Side-chain replacements in a minibinder against the acetylase RimI

The surface that the binder covered on its target, the ribosomal protein S18 acetylase RimI from Bacillaceae, ran from a set of strands with exposed hydrophobic side chains to the positively charged end of a neighbouring helix. Loops rich in acidic residues bordered it. All structures and outcomes described here came from computation, and none from experiment.

Target sequence: MTNIVVTILNEKDAESYWNLRLEALKEAPDAFLTSYDEALQRVNPVEQVAQQLSSEESITFGAFSEDSLVGVTTLKFTDKEKERHKAFLLAMYVTPQYQNHGIAKQLIFKAIQTARRHGEIEQIHLSVVSINPAAIHLYESIGFKAYATEPRALKTEKGYLDECLMVLSL

Starting binder sequence: MTLIRGEAILEAAHDRRMARIAAYVEKNGIPLDSPEGRALRQSAFRLYMKINSEIRKKYPVSQQ

A model of the two together, with the target as the first chain:
Amino acid sequence: MTNIVVTILNEKDAESYWNLRLEALKEAPDAFLTSYDEALQRVNPVEQVAQQLSSEESITFGAFSEDSLVGVTTLKFTDKEKERHKAFLLAMYVTPQYQNHGIAKQLIFKAIQTARRHGEIEQIHLSVVSINPAAIHLYESIGFKAYATEPRALKTEKGYLDECLMVLSL
Amino acid sequence: MTLIRGEAILEAAHDRRMARIAAYVEKNGIPLDSPEGRALRQSAFRLYMKINSEIRKKYPVSQQ
């Protein structure tokens, strides 16, 4: 088994993150709200990522095989008083070579541990396209529970995709 | 899961700090979800994040 290190990214990881993000949008376009073409139009994207990675608004986790970033996810916080008890798990991606090695689960566990250490987070939410049973089963195995379906959540060239909304109580 | 250098120590120190905050607010009648209780916990979490970032900047992941 390849030795995988899961850790929190910082601004020094911005270029690696952006390169993996572009790969993700090309390889799994239906899993992300941003299109590949929209991402290519961003002005100074590595600088924007560096700002995101150093921001208190979110924490991005990375899985490394040696020094190569092979997987990511982001835990996004909210700032409004009535919803600060919630966080959102976004932007999950593991490069194809490393899929089915438990890396996504390790990333999610690290995000959960970090949410607990935050001290105010009571729930982690996510959305996943309904036609992705492998991802839904993964999240269920971790303890996420589906509570709604958002109809026509994404409008793609091939039609509409519903999204399953899931929550983990901490 | 393989931890980065010093992560277990960092995590334990954070958990102890949060426990001390909980004891402090209880002893002094400060509601945990009050502005003061929140500020104490936010300060602890910011420190946790700062130290994690400093470790990540000093050591390549391959040396963890």

The 64-residue binder had two helices joined by a loop. Its first helix faced target Lys110 and Arg117, while its second ran from target Glu120 across Ile59 and Ile8 to Asp13. Each design was built on the best one so far, called the reference, and compared with it. The starting binder was the first reference.

It was through E7A that the binder was first modified, and its predicted affinity for the target rose. Glu7, in the binder's first helix, had formed a salt bridge with target Lys110, whereas alanine made no lasting contact. An exposed salt bridge often barely repays the cost of shedding water, and alanine favors a helix, which may explain the gain. E7A was carried forward.

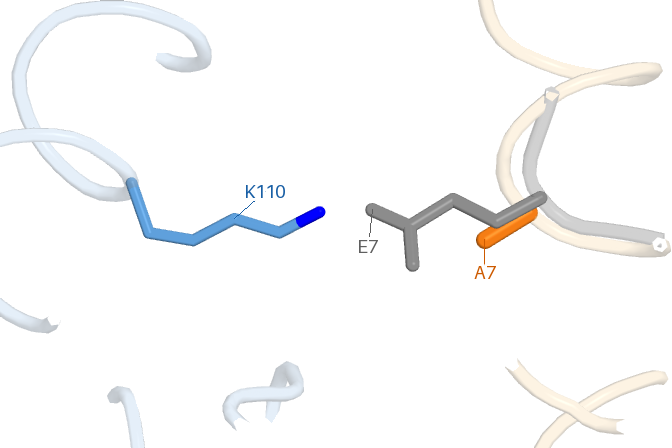
E7A beside target Lys110, with the old side chain in gray, the new one in orange and the target residue in blue. These views use one predicted model apiece and draw its polar contacts as dashes; only those that persist from model to model count as bonds in the text.

The K57N mutant was expected to bind the target more avidly than the reference. Near the end of the binder's second helix, Lys57 had paired with target Glu11 and rested against target Lys12. Asparagine stayed against Lys12 and traded the salt bridge for a hydrogen bond to target Asn10, which binder Ser53 now bonded as well. A short, neutral amide seemed to suit this polar patch, and K57N joined the reference.

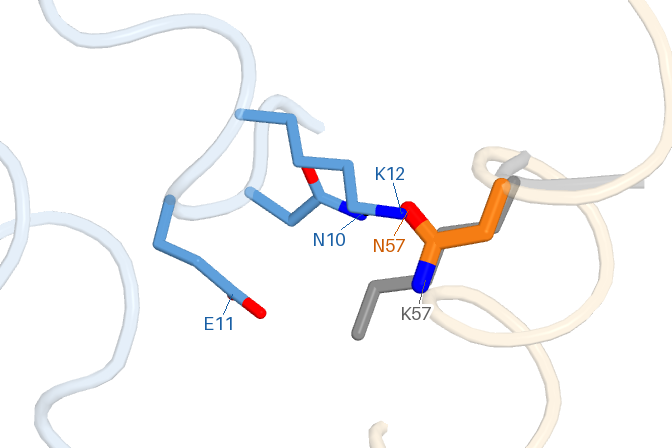
K57N with target Asn10, Glu11 and Lys12.

For variant M18T, predicted affinity was far lower than that of the reference. Met18, in the binder's first helix, had only grazed target Arg117, His118 and Gly119, and threonine had no stable partner. Binder His14 and Asp15 also lost their polar bonds to target Arg117. Being short and branched near the backbone, threonine may have disturbed the packing that positioned this helix. Met18 was kept.

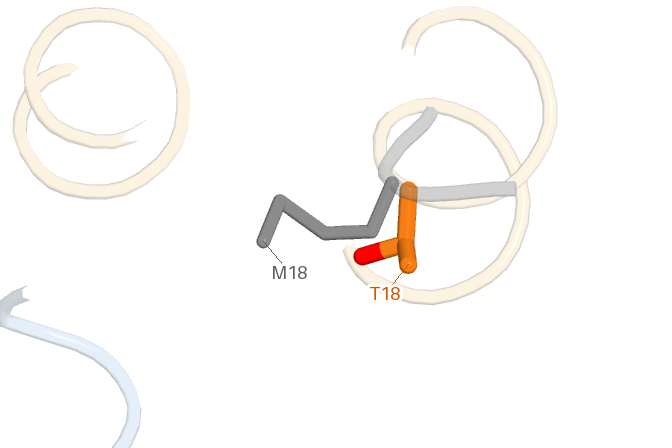
M18T, with the old binder laid onto the new pose and no target residue near enough to draw.

With R38A+R56H, both in the second helix, the binder's computed affinity fell sharply. Ala38 gave up the arginine's contacts with target Arg84 and Glu120. His56 made hydrogen bonds to target Thr7 and Asp13, but the salt bridge from binder Arg56 to Asp13 was gone. The binder also shifted on the target, and its first helix lost contacts with target Arg117. Neither replacement could be blamed individually, and both were dropped.

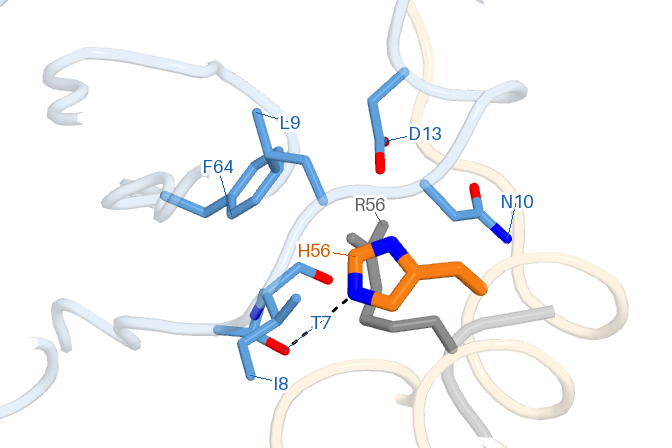
R56H among target Thr7, Ile8, Leu9, Asn10, Asp13 and Phe64.

The E11D mutant was predicted to bind far less avidly than the reference. In the binder's first helix, aspartate preserved the glutamate's salt bridges to target Lys110 and Arg117, along with its packing against Arg117. Only a distant contact, between binder Ser62 and target Glu66, disappeared. The contacts did not explain so large a drop, and the reference was unchanged.

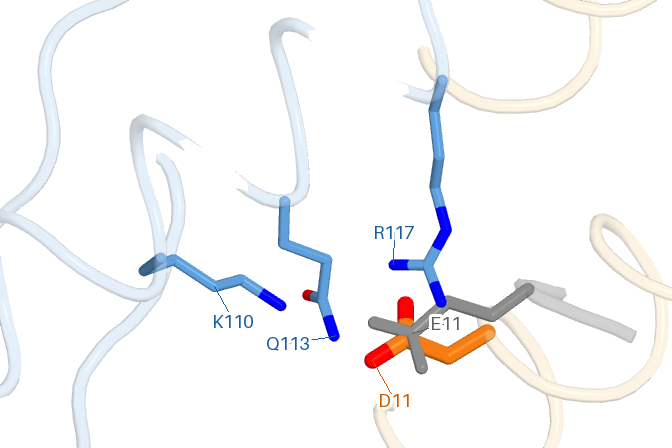
E11D with target Lys110, Gln113 and Arg117.

Variant A7E had lower predicted affinity than the reference. This reversal restored the salt bridge from the binder's first helix to target Lys110, and the binder's tail gained contacts with target Val5 and Asp67. The result agreed with the earlier comparison at this position, showing that an added contact need not improve a design. Ala7 stayed.

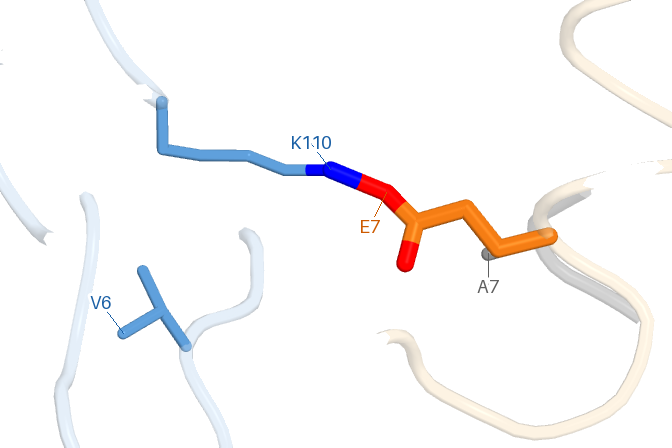
A7E with target Val6 and Lys110.

It was through E11D+L32R that the binder was next modified, and its predicted affinity rose. Binder Asp11 held on to target Arg117, though the bridge to target Lys110 was lost. In the loop between the binder's helices, Leu32 had made no lasting contact, whereas arginine reached the backbone of target Gly119 with a hydrogen bond. Binder Arg41 meanwhile exchanged its own bond to that backbone for a salt bridge with target Glu120. Since E11D alone had fared poorly against the same reference, the gain pointed to L32R. Arginine plausibly suited the free backbone carbonyls and nearby negative charge at the end of the target helix. Both replacements were carried forward.

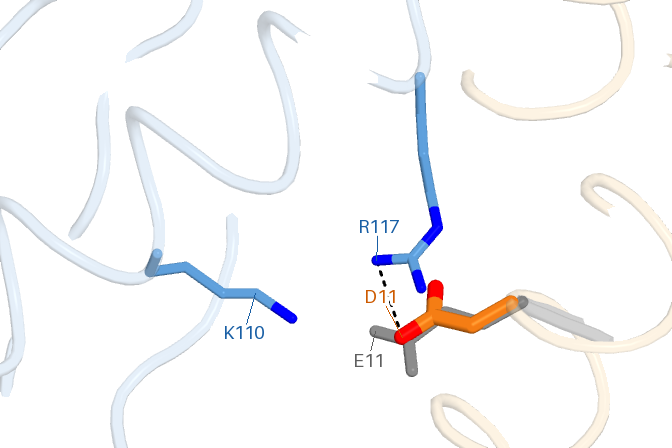
E11D, as part of E11D+L32R, with target Lys110 and Arg117.

The Y48E mutant was expected to bind much less avidly than this new reference. Tyr48, in the binder's second helix, had lain against target Arg117. Glutamate formed a salt bridge with that arginine, but binder Asp11, His14 and Asp15 each lost an interaction with it. The ring may have held Arg117 where the first helix could reach it, while another carboxylate competed for it. Tyr48 was retained.

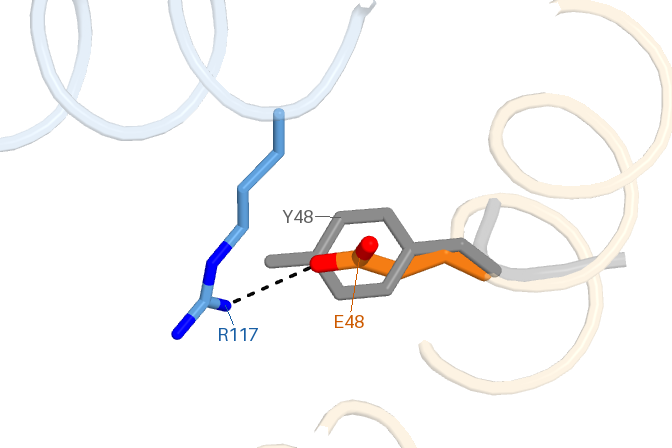
Y48E beside target Arg117.

For variant D11N+V61P, predicted affinity was similar to that of the reference. Binder Asn11 still leaned on target Arg117, without the salt bridge. In the binder's tail, proline kept the valine's contact with target Phe64 and also touched target Val5, while the backbone of binder Ser62 bonded to target Asp67. These changes brought no clear advantage, and the design was not adopted.

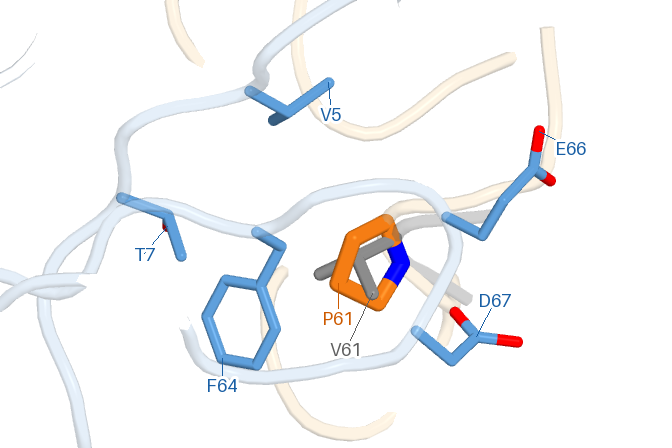
V61P with target Val5, Thr7, Phe64, Glu66 and Asp67.

When the binder was modified through D11M+R32L, its computed affinity fell steeply. Met11 lay against target Arg117 but could not form a salt bridge, and Leu32 could not supply the hydrogen bond to target Gly119. The drop fitted the earlier evidence for arginine in the binder's loop, although methionine was not tried alone and may have contributed. The reference kept Asp11 and Arg32.

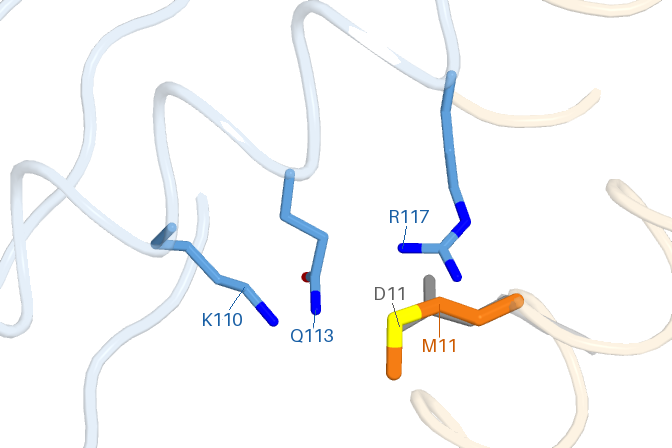
D11M with target Lys110, Gln113 and Arg117.

The N57W mutant was predicted to bind far less avidly than the reference. Like asparagine, tryptophan hydrogen-bonded to target Asn10 and touched target Lys12, and it also reached target Asp13. Although some contacts formed elsewhere, binder Ser53 lost a hydrogen bond to Asn10, binder Met49 left target Ile8, and binder Val61 left target Phe64. The bulky ring probably altered how this end of the second helix was seated. Asn57 remained.

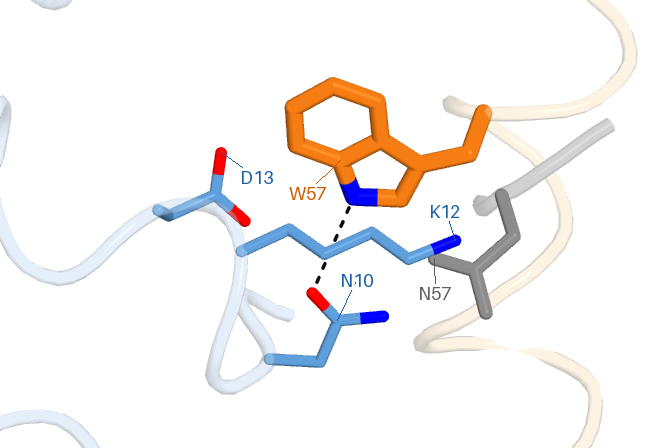
N57W with target Asn10, Lys12 and Asp13.

Variant L3T+M49V had far lower predicted affinity than the reference. At the start of the binder's first helix, Leu3 had touched target Thr7, and threonine touched target Val5 instead. In the second helix, Val49 met target Ile8 and Ile59 as methionine had, but binder Ser53 and Val61 again lost contacts with target Asn10 and Phe64, respectively. Both new side chains were shorter and less suited to a helix, so either could have been responsible. Neither was kept.

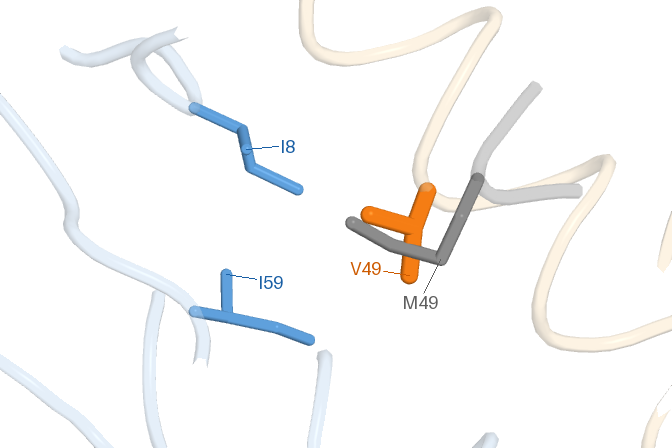
M49V with target Ile8 and Ile59.

It was through D11N alone that the binder was then modified, and its predicted affinity held steady. Asparagine kept the packing against target Arg117 and lost the salt bridge, with no changes elsewhere. A charge at binder position 11 thus appeared dispensable in this background, perhaps because binder Asp15 still paired with Arg117. The result also suggested that V61P had been roughly neutral. The reference stood.

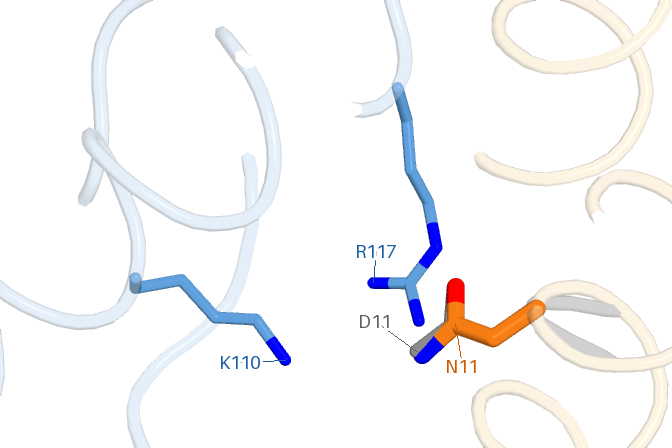
D11N with target Lys110 and Arg117.

The S53N mutant was expected to bind about as well as the reference. Ser53, in the binder's second helix, had bonded to target Asn10 through its backbone and its side chain, and asparagine kept only the side-chain bond. Binder Arg56 gained packing against target Thr7, while binder Arg46 lost packing against target Glu56. Either small polar residue seemed an adequate partner for Asn10, and serine was left in place.

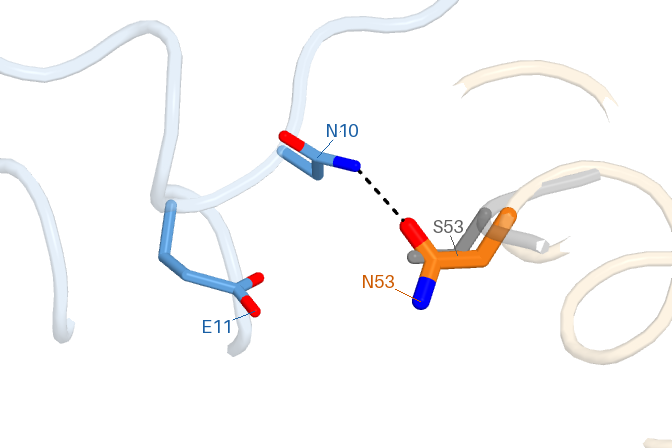
S53N with target Asn10 and Glu11.

For variant V25L, computed affinity was close to that of the reference. At this position, late in the binder's first helix, neither valine nor leucine made a persistent contact with the target. A conservative hydrophobic replacement away from the interface presumably had little to disturb. It was not carried forward.

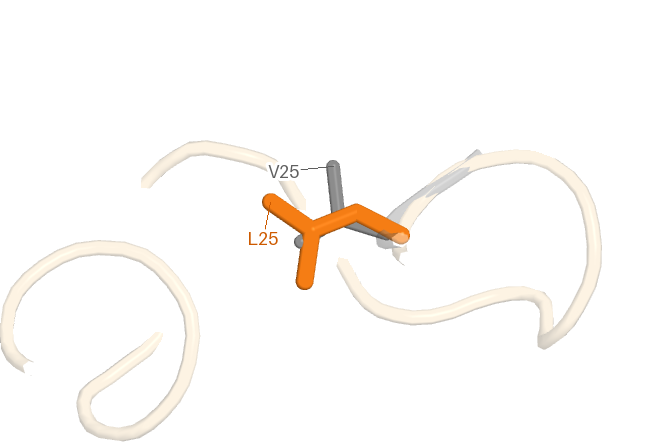
V25L, with no target residue near enough to draw.

With M18E, the binder's predicted affinity fell a long way. Glutamate lost the methionine's glancing contact with target Arg117, His118 and Gly119, and formed no salt bridge despite the nearby arginine. Together with M18T, this suggested that the position needed a long, nonpolar side chain, perhaps to fill a sheltered space where a polar group was costly. The direct contacts alone were too slight to explain the effect. Met18 stayed.

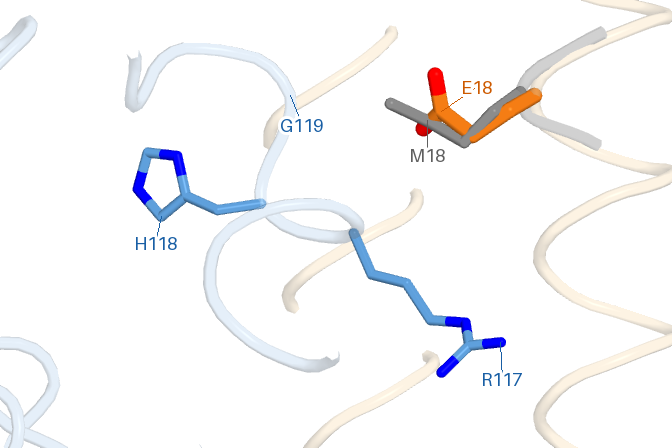
M18E with target Arg117, His118 and Gly119.

The M49R mutant was predicted to bind much as the reference did. Binder Met49 had covered target Ile8 and Ile59. Arginine left Ile8, lay against target Ile59 and Glu56, and hydrogen-bonded to the backbone of target Ser55, Glu56 and Ser58. Binder Phe45 also gained contact with target Phe77. The arginine's long stem apparently stood in for part of the methionine, with its polar tip making up the difference. The replacement was not adopted.

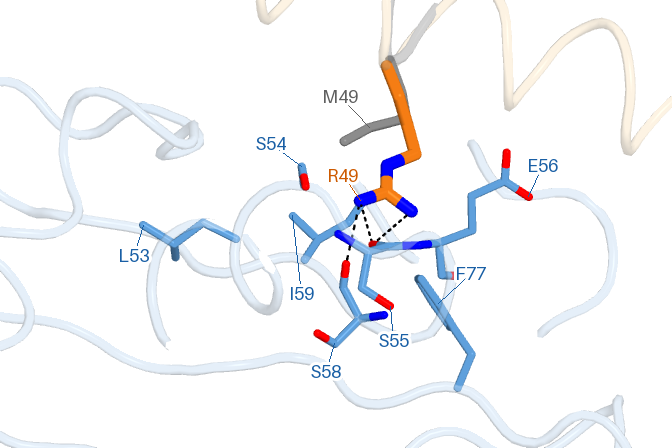
M49R with target residues including Ser55, Glu56, Ser58, Ile59 and Phe77.

The best design overall was E7A+E11D+L32R+K57N. Its predicted affinity was far higher than that of the starting binder, and its interface was modelled with confidence.

Final binder sequence: MTLIRGAAILDAAHDRRMARIAAYVEKNGIPRDSPEGRALRQSAFRLYMKINSEIRNKYPVSQQ

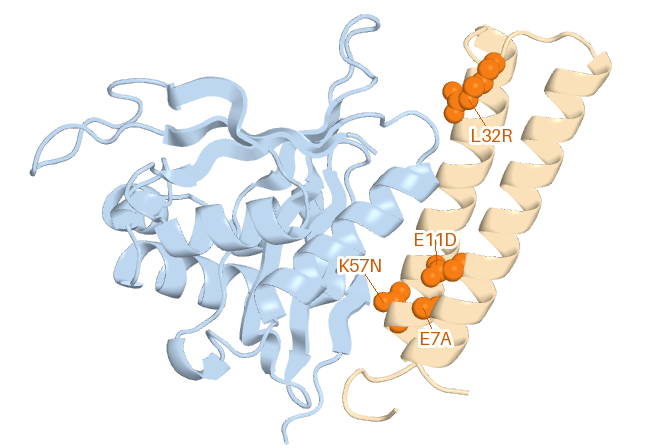
The whole final complex, with the target in pale blue, the binder in pale orange and the side chains that differ from the start as orange spheres.

Taken together, the predictions favored a binder that surrounded target Arg117, using an aromatic ring at binder position 48 together with His14, Asp15 and a nearby nonpolar Met18. They also favored arginine at binder position 32, reaching the backbone of target Gly119. With that arginine present, position 11 accepted aspartate or asparagine, and without it glutamate did far better than aspartate. Binder Phe45, which was never varied, sat at the centre against target Ile59, Thr114, Arg117 and His118, and beside it position 49 accepted the long side chain of methionine or arginine. Around target Asn10, the preference was for compact polar groups, with asparagine at binder position 57 and serine or asparagine at 53. Binder positions 25 and 61 tolerated the replacements tried.

The predictions disfavored glutamate at binder positions 7 and 48, even though each formed a salt bridge, as well as threonine or glutamate at 18 and a bulky ring at 57. They also argued against replacing binder Arg38 and Arg56 together, or shortening binder Leu3 and Met49 together, although the share of each replacement in those pairs remained unknown.